Student: The target is 3-hydroxyacyl-[acyl-carrier-protein] dehydratase from Bacillaceae.

Target sequence: MKKNKPWILFDNIITKEKEKIVTMKFISHSDYFLTGHFENYSVYPGVLLLEGIKQSAMEMECLMGYELQKIQARFLQPVLPGIIVTYDINLIRENELIELKAEGMSEDLTPFIKCKLTFRRSRSA

Starting minibinder: GAYYFLNLLGLSQPIPIPDDIPYDLFLDKEDKKIEITLKGASEEAVDELEKAIRKNLKGQDVKVEIYLLRKDGTLVRKVIITLEAKPSQ

A model of the two together, with the target as the first chain:
């Protein structure tokens, strides 16, 4: 029997509204990717911040039946273990495409990542 | 290392991305394209990134282009990875 256990890259949902979701992730030394790459100077890869934002966004009901099409991301500074990153995700456009604006920031609002995610309705082939 | 997110493009191997250099990432799933814009990276850092990308993507049908650009008087490096169409499967 085959079992898939995807890595969930956010820990808690703090706020969930129709046009907004806020989640958080504690960045620890024991995170799989840190252990496999950078044990002594453990920089959390920026692409994992993106995946955390994507997974957080997919908790929004407006994205039911939609799939990620485009990403525009800016990585502002590295994230080190021992901090909490907050993913603040807001709906900015909802028509044939759904556009979200997202930021990952520290508890003191220092930004690590800013991005825009564009979703399109899943194609029924 | 393995970059779980980038498997969304159907790549069999991860794309290594610098952890400590500011960069912009653009991904377009329909065009099967990833653009990485490195700000302030040295030629050595870009060369190492190119080598790592080509090594990790060896055997896949990808096109890798690297450009030296000026934006607002600032020197930047842009890496574009485009998946090419496979004739089978």
């Amino acid at each position: 029997m085959k079992k898939n256990k995807p890595w969930i890259l956010f820990d808690n949902i703090i706020t969930k509204e129709k046009e907004k979701i806020v989640t958080m992730k504690f960045i620890s030394h024991s995170d799989y990717f840190l252990t496999g790459h950078f044990e002594n100077y453990s920089v959390y890869p920026g692409v994992l911040l993106l995946e955390g934002i994507k997974q957080s966004a997919m908790e929004m009901e407006c994205l039911m039946g939609y799939e990620l099409q485009k990403i525009q991301a800016r990585f502002l500074q590295p994230v080190l273990p021992g901090i909490i990153v907050t993913y603040d995700i807001n709906l900015i456009r909802e028509n044939e495409l759904i556009e979200l604006k997202a930021e990952g920031m520290s508890e003191d609002l220092t930004p690590f990542i800013k991005c825009k995610l564009t979703f399109r309705r899943s194609r029924s082939a | 290392g393995a970059y779980y997110f980038l498997n969304l493009l159907g790549l069999s191997q991860p794309i290594p991305i610098p952890d400590d250099i500011p960069y912009d990432l653009f991904l377009d799933k329909e065009d099967k394209k990833i653009e990485i814009t490195l700000k302030g990276a040295s030629e050595e850092a870009v060369d190492e990134l190119e080598k790592a990308i080509r090594k990790n993507l060896k055997g896949q049908d990808v096109k890798v282009e690297i450009y030296l650009l000026r934006k607002d008087g600032t020197l930047v490096r842009k890496v574009i990875i485009t998946l090419e169409a496979k004739p089978s499967q």

Tutor: All structures here, and all verdicts on whether binding rises, falls or holds, are computed rather than measured.

Student: Suppose the binder has leucine in place of Phe5 and lysine in place of Tyr23. Is it predicted to bind more poorly?

Tutor: No, about as well, so the starting design remains our template. In the binder's first helix, position 5 trades contact with the target's Glu51 for Val47. In its first strand, Lys23 keeps tyrosine's packing and backbone hydrogen bond with the target's Phe75, suggesting that neither requires a ring.

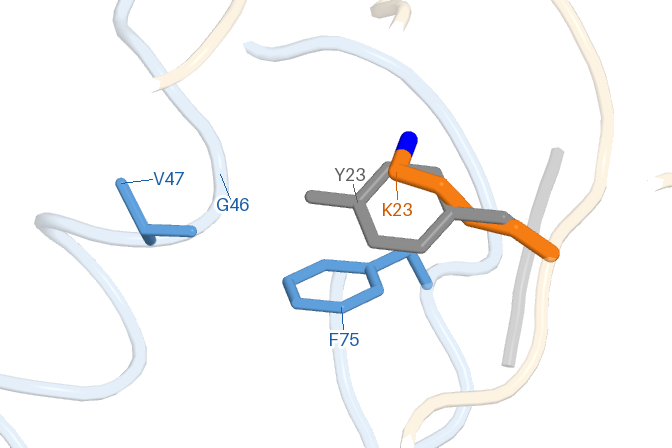
Lysine in place of Tyr23 near the target's Gly46, Val47 and Phe75, with the old side chain gray, the new one orange and target residues blue. In every panel, a dashed line is a polar contact in that particular model; the text counts only contacts that most of the models share.

Student: Do isoleucine in place of Leu25 and methionine in place of Leu27 weaken or strengthen predicted binding?

Tutor: Neither, and the template stays. These strand positions keep their backbone hydrogen bonds to the target's Ala73 and Ile71, respectively. The pose shifts, with Ile25 reaching the target's Phe75 and Met27 its Leu68. Both remain hydrophobic, which probably suits these nonpolar neighbors.

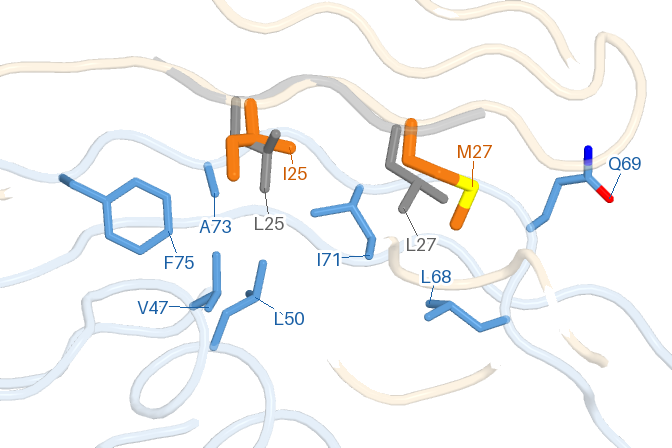
Isoleucine in place of Leu25 and methionine in place of Leu27, with the target's Leu68, Ile71, Ala73 and Phe75.

Student: Would the binder do better or worse with phenylalanine in place of Lys29?

Tutor: Better, by prediction, and this becomes the template. Lysine, in the loop after the strand, touches the target's Gln69 and hydrogen-bonds to its backbone. Phenylalanine keeps both contacts and adds the target's Leu68 and Ile71 as the binder repositions. The ring probably covers that hydrophobic patch better than a charged chain can.

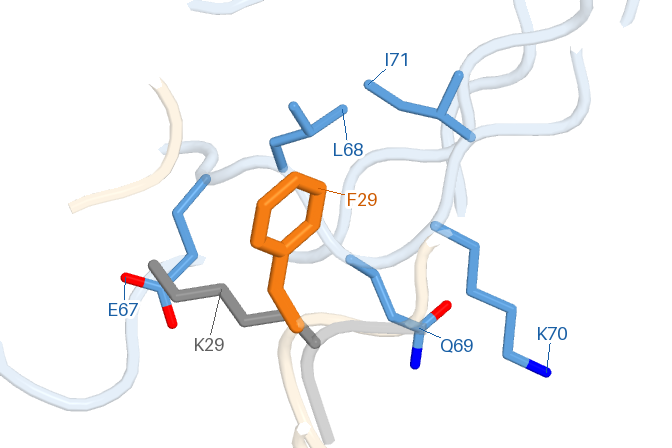
Phenylalanine in place of Lys29, beside the target's Leu68, Gln69 and Ile71.

Student: So if I introduce glutamate in place of both Leu6 and Asp19, does predicted binding go down?

Tutor: No, it goes up, and both mutations enter the template. The pose changes, and helix position 6 gives up its packing on the target's Leu50 and Glu51. Loop residue Asp19 only grazes the target's Pro78, whereas the longer Glu19 lies against its Val43 and Pro45 and hydrogen-bonds to the Gly46 backbone. That reach may help, but neither mutation can be credited alone.

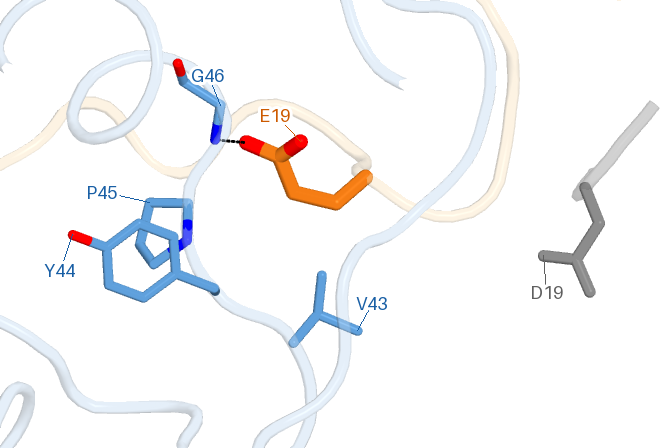
Glutamate in place of Asp19 near the target's Val43, Pro45 and Gly46, with the old binder laid onto the new pose.

Student: Claim: a design with asparagine in place of Asp24 and lysine in place of Leu25 binds about as well as the template. True or false?

Tutor: False; it is predicted to bind far worse, and no reliable arrangement of the complex emerges. In the template, Asp24 forms a salt bridge with the target's Arg74, and Leu25 rests on its Phe75. Removing the first one's charge or putting a charge on the second could each be responsible.

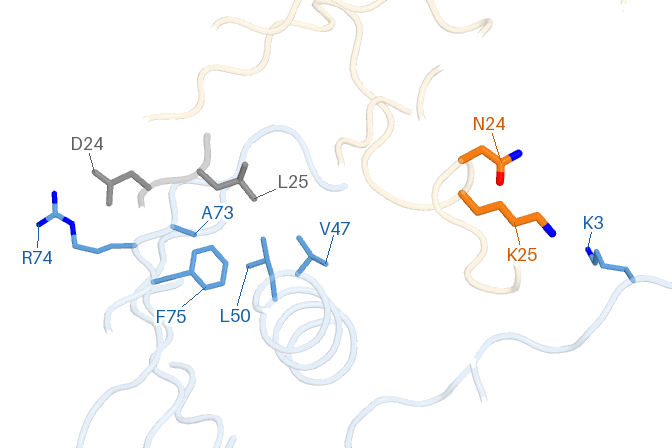
Asparagine in place of Asp24 and lysine in place of Leu25, laid onto the earlier pose near the target's Ala73, Arg74 and Phe75.

Student: Does valine in place of Ile15 give better affinity than the template has?

Tutor: No, predicted affinity is about equal, so we keep isoleucine. It has no consistent target contact from its loop, and valine only brushes the target's His37, so little seems at stake.

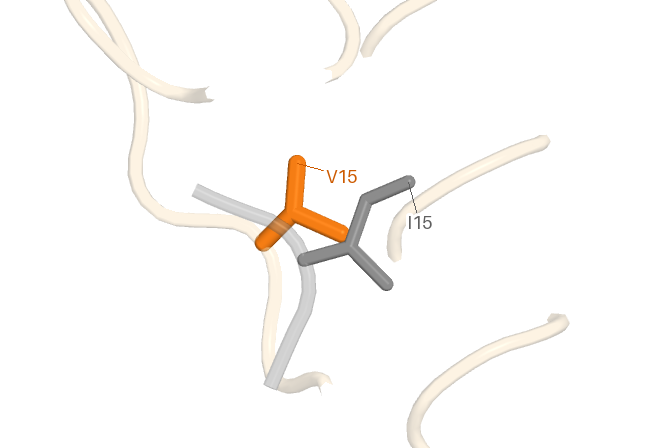
Valine in place of Ile15, with no target residue close enough to draw.

Student: Suppose aspartate is present in place of Leu25. Does that make a poorer binder?

Tutor: Yes, a far poorer one in the prediction, again with no dependable placement on the target. This single mutation shows that position 25 matters in itself. Leucine pairs with the target's Ala73 backbone and covers its Phe75, and burying a charge there likely costs too much lost hydration.

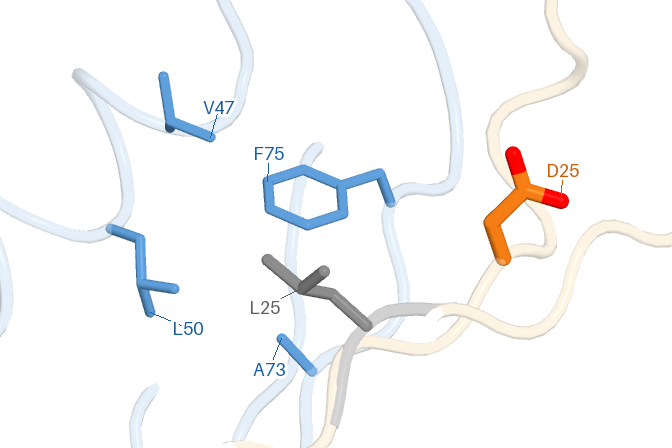
Aspartate in place of Leu25, laid onto the earlier pose near the target's Val47, Leu50, Ala73 and Phe75.

Student: Does glutamate in place of Leu27 weaken or strengthen binding?

Tutor: It greatly weakens predicted binding. Glutamate retains the packing and backbone bond with the target's Ile71, and even gains a salt bridge to its Lys54. But the pose moves, and the binder loses Phe5's contact with the target's Glu51 and Glu30's hydrogen bond to its Gln69. The salt bridge apparently cannot repay placing a charge against a hydrophobic surface.

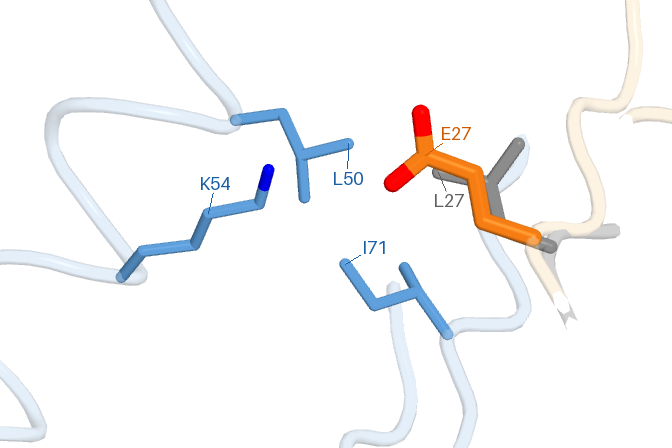
Glutamate in place of Leu27, with the target's Leu50, Lys54 and Ile71.

Student: Would binding be better or worse with histidine in place of Tyr4 and phenylalanine in place of Ile21?

Tutor: Worse, the predictions say. Helix position 4 exchanges packing on the target's Pro6 for a faint touch on Glu51. Ile21 hardly reaches the target's Phe75, while Phe21 spreads along Phe75 through Pro78. However, the binder shifts and its Glu19 loses its hold on the target's Val43, Pro45 and Gly46, which may outweigh the gain.

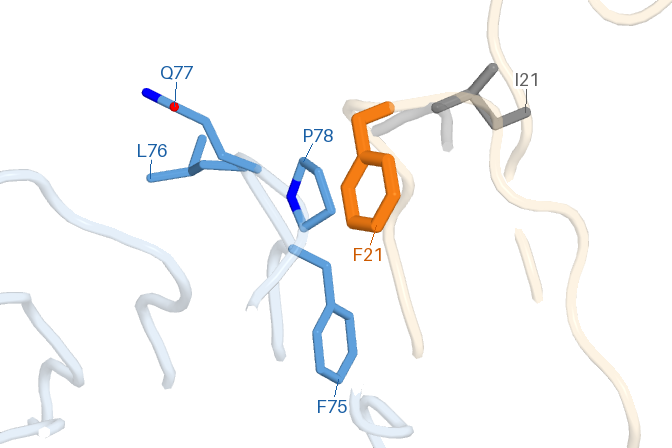
Phenylalanine in place of Ile21, beside the target's Phe75, Leu76, Gln77 and Pro78.

Student: If I introduce proline in place of Ser12 and tryptophan in place of Phe29, does binding go down?

Tutor: Yes, predicted binding drops sharply. Ser12 has a backbone hydrogen bond with the target's His37, which disappears with proline. Trp29 keeps phenylalanine's contacts and adds the target's Lys70, but the pose changes and the binder's Phe5 leaves the target's Glu51. Either a stiffened loop or an oversized ring could be the cause.

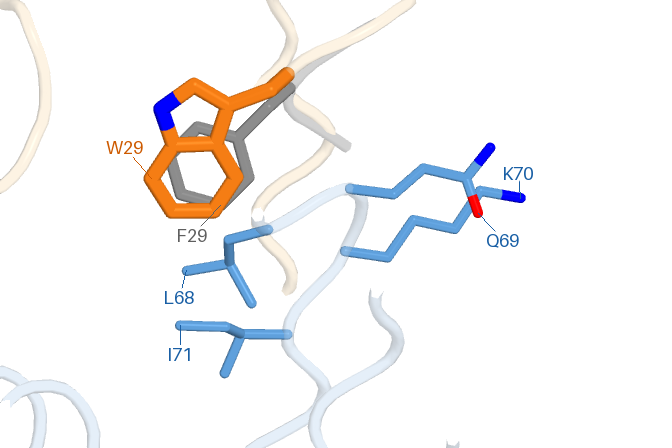
Tryptophan in place of Phe29, with the target's Leu68, Gln69, Lys70 and Ile71.

Student: Claim: with lysine in place of Glu19 and phenylalanine in place of Leu27, binding about matches the template's. True or false?

Tutor: False; modelled binding is much worse. Lys19 still touches the target's Val43 but loses Pro45 and the Gly46 hydrogen bond, plausibly because lysine cannot accept one as glutamate does. Phe27 keeps the target's Ile71 and adds Leu50, though its bulk might crowd the site. The two effects cannot be separated.

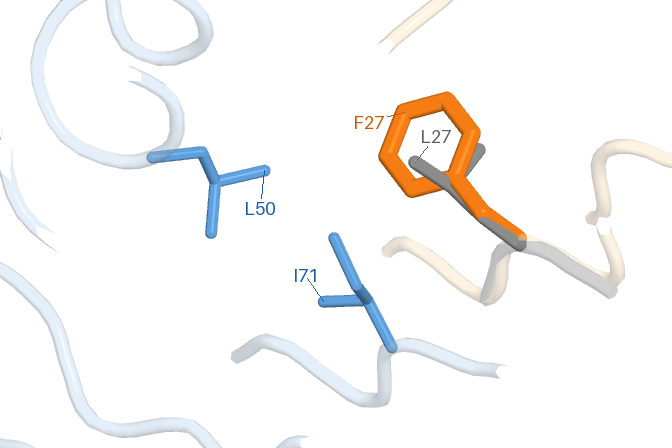
Phenylalanine in place of Leu27, near the target's Leu50 and Ile71.

Student: Does phenylalanine in place of Tyr4 improve affinity over the template?

Tutor: No, computed affinity is about equal, and tyrosine stays. Without the hydroxyl, this helix residue no longer rests on the target's Pro6 or finds another stable partner, so that contact seems dispensable.

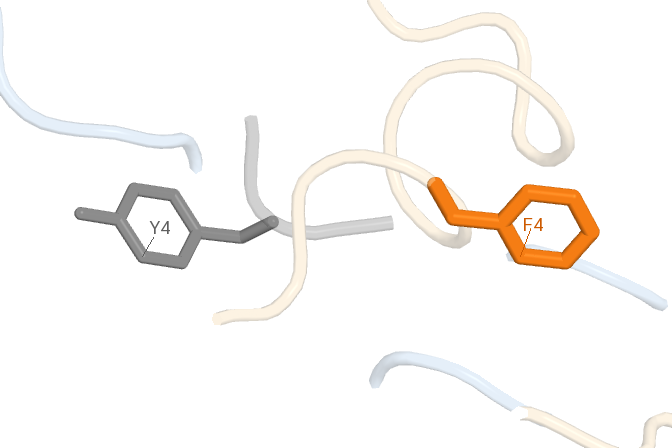
Phenylalanine in place of Tyr4, with the old binder laid onto the new pose and no target residue close enough to draw.

Student: Suppose we have phenylalanine in place of Tyr3 and glutamine in place of Ile21. Is the binder poorer?

Tutor: No, it is predicted to be better, and it becomes the template. Helix position 3 has no lasting target contact before or after, and loop position 21 loses its marginal touch on the target's Phe75. The pose shifts, but the contacts don't explain the gain.

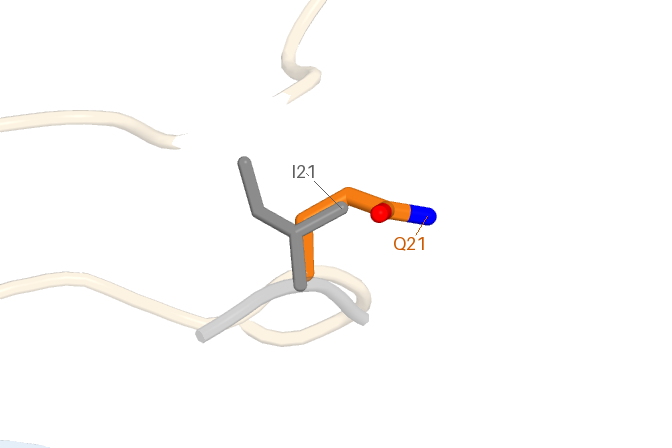
Glutamine in place of Ile21, with no target residue near enough to draw.

Student: Do methionine in place of Ile17 and glutamine in place of Glu19 weaken or strengthen binding?

Tutor: They weaken it greatly in the model. Loop position 17 loses only a glancing contact with the target's Val47. Gln19, like lysine earlier, keeps the target's Val43 but loses Pro45 and the Gly46 bond. The binder also moves, taking its Phe5 off the target's Leu50. This hints that position 19 needs charge as well as length, although it never changes alone.

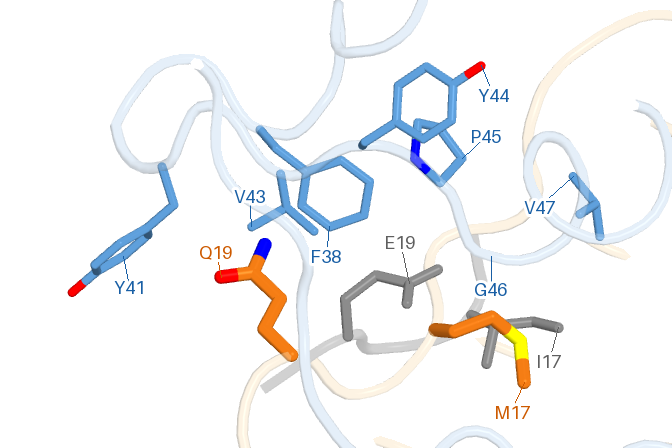
Methionine in place of Ile17 and glutamine in place of Glu19, near the target's Val43, Pro45, Gly46 and Val47.

Student: Would the binder do better or worse with valine in place of Leu11?

Tutor: Neither; predicted binding is similar, and the template is unchanged. Neither loop residue engages the target consistently. The binder's Phe5 slips off the target's Leu50 as the pose adjusts, so that loss alone seems tolerable.

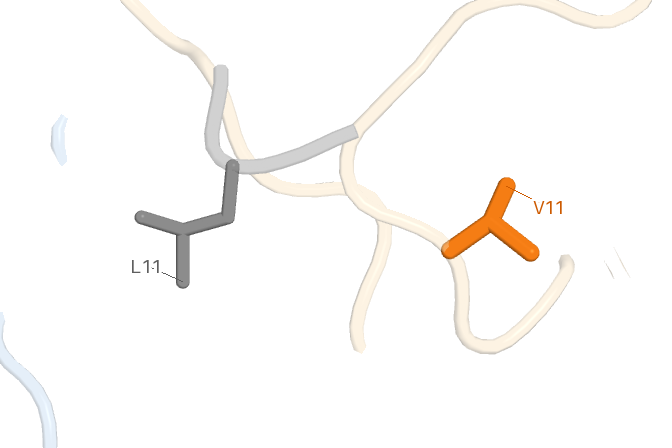
Valine in place of Leu11, with the old binder laid onto the new pose and no target residue close enough to draw.

Student: So if I introduce glutamate in place of Asp24, does predicted binding go down?

Tutor: No, it holds steady, and we keep aspartate. Glutamate lies against the target's Arg74 without aspartate's salt bridge. That bridge therefore looks optional, at least while an acidic side chain remains nearby.

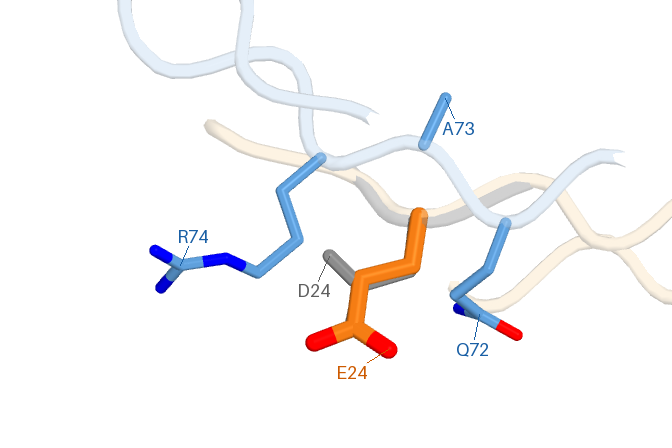
Glutamate in place of Asp24, with the target's Gln72, Ala73 and Arg74.

Student: Claim: phenylalanine in place of Tyr23 with alanine in place of Leu27 leaves binding about equal. True or false?

Tutor: False; it is expected to be far worse. Both positions keep their packing and backbone bonds, 23 with the target's Phe75 and 27 with its Ile71. Yet the pose shifts, and the binder's Glu19 loses the target's Pro45 and Gly46. Since position 23 accepts lysine in an earlier design, I suspect alanine is too small to fill leucine's space, though this pair cannot prove it.

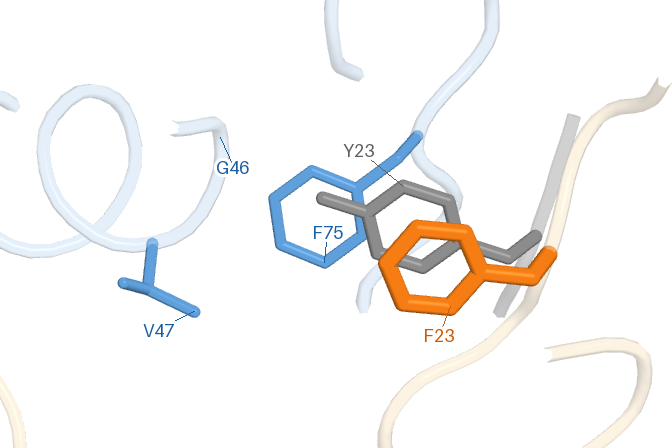
Phenylalanine in place of Tyr23, near the target's Gly46, Val47 and Phe75.

Student: Which design is best overall, and what does this target want?

Tutor: The current template, which is predicted to bind far better than the start. It carries the mutations to Phe3, Glu6, Glu19, Gln21 and Phe29.

Its sequence is: GAFYFENLLGLSQPIPIPEDQPYDLFLDFEDKKIEITLKGASEEAVDELEKAIRKNLKGQDVKVEIYLLRKDGTLVRKVIITLEAKPSQ

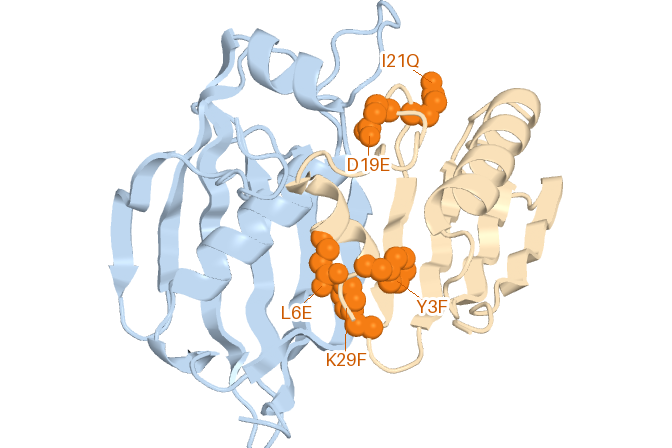
The whole final complex, with the target pale blue, the binder pale orange and side chains that differ from the start as orange spheres.

Tutor: The predictions favor a binder strand whose positions 23, 25, 27 and 29 pair by backbone hydrogen bonds with the target's Phe75, Ala73, Ile71 and Gln69. They favor medium-sized hydrophobic side chains at 25 and 27, and phenylalanine at 29 against the target's Leu68 and Ile71, while 23 seems more permissive.

Around that strand, the favored binder has Glu19 reaching the target's Gly46 backbone, an acidic residue at 24 beside its Arg74, Glu30 paired with its Arg120, and Phe5 against its Leu50, Glu51 and Ile71.

The clearest thing to avoid is a negative charge at binder position 25 or 27. Paired mutations also caution, less firmly, against lysine at 25, alanine or phenylalanine at 27, replacing Glu19, and combining Pro12 with Trp29.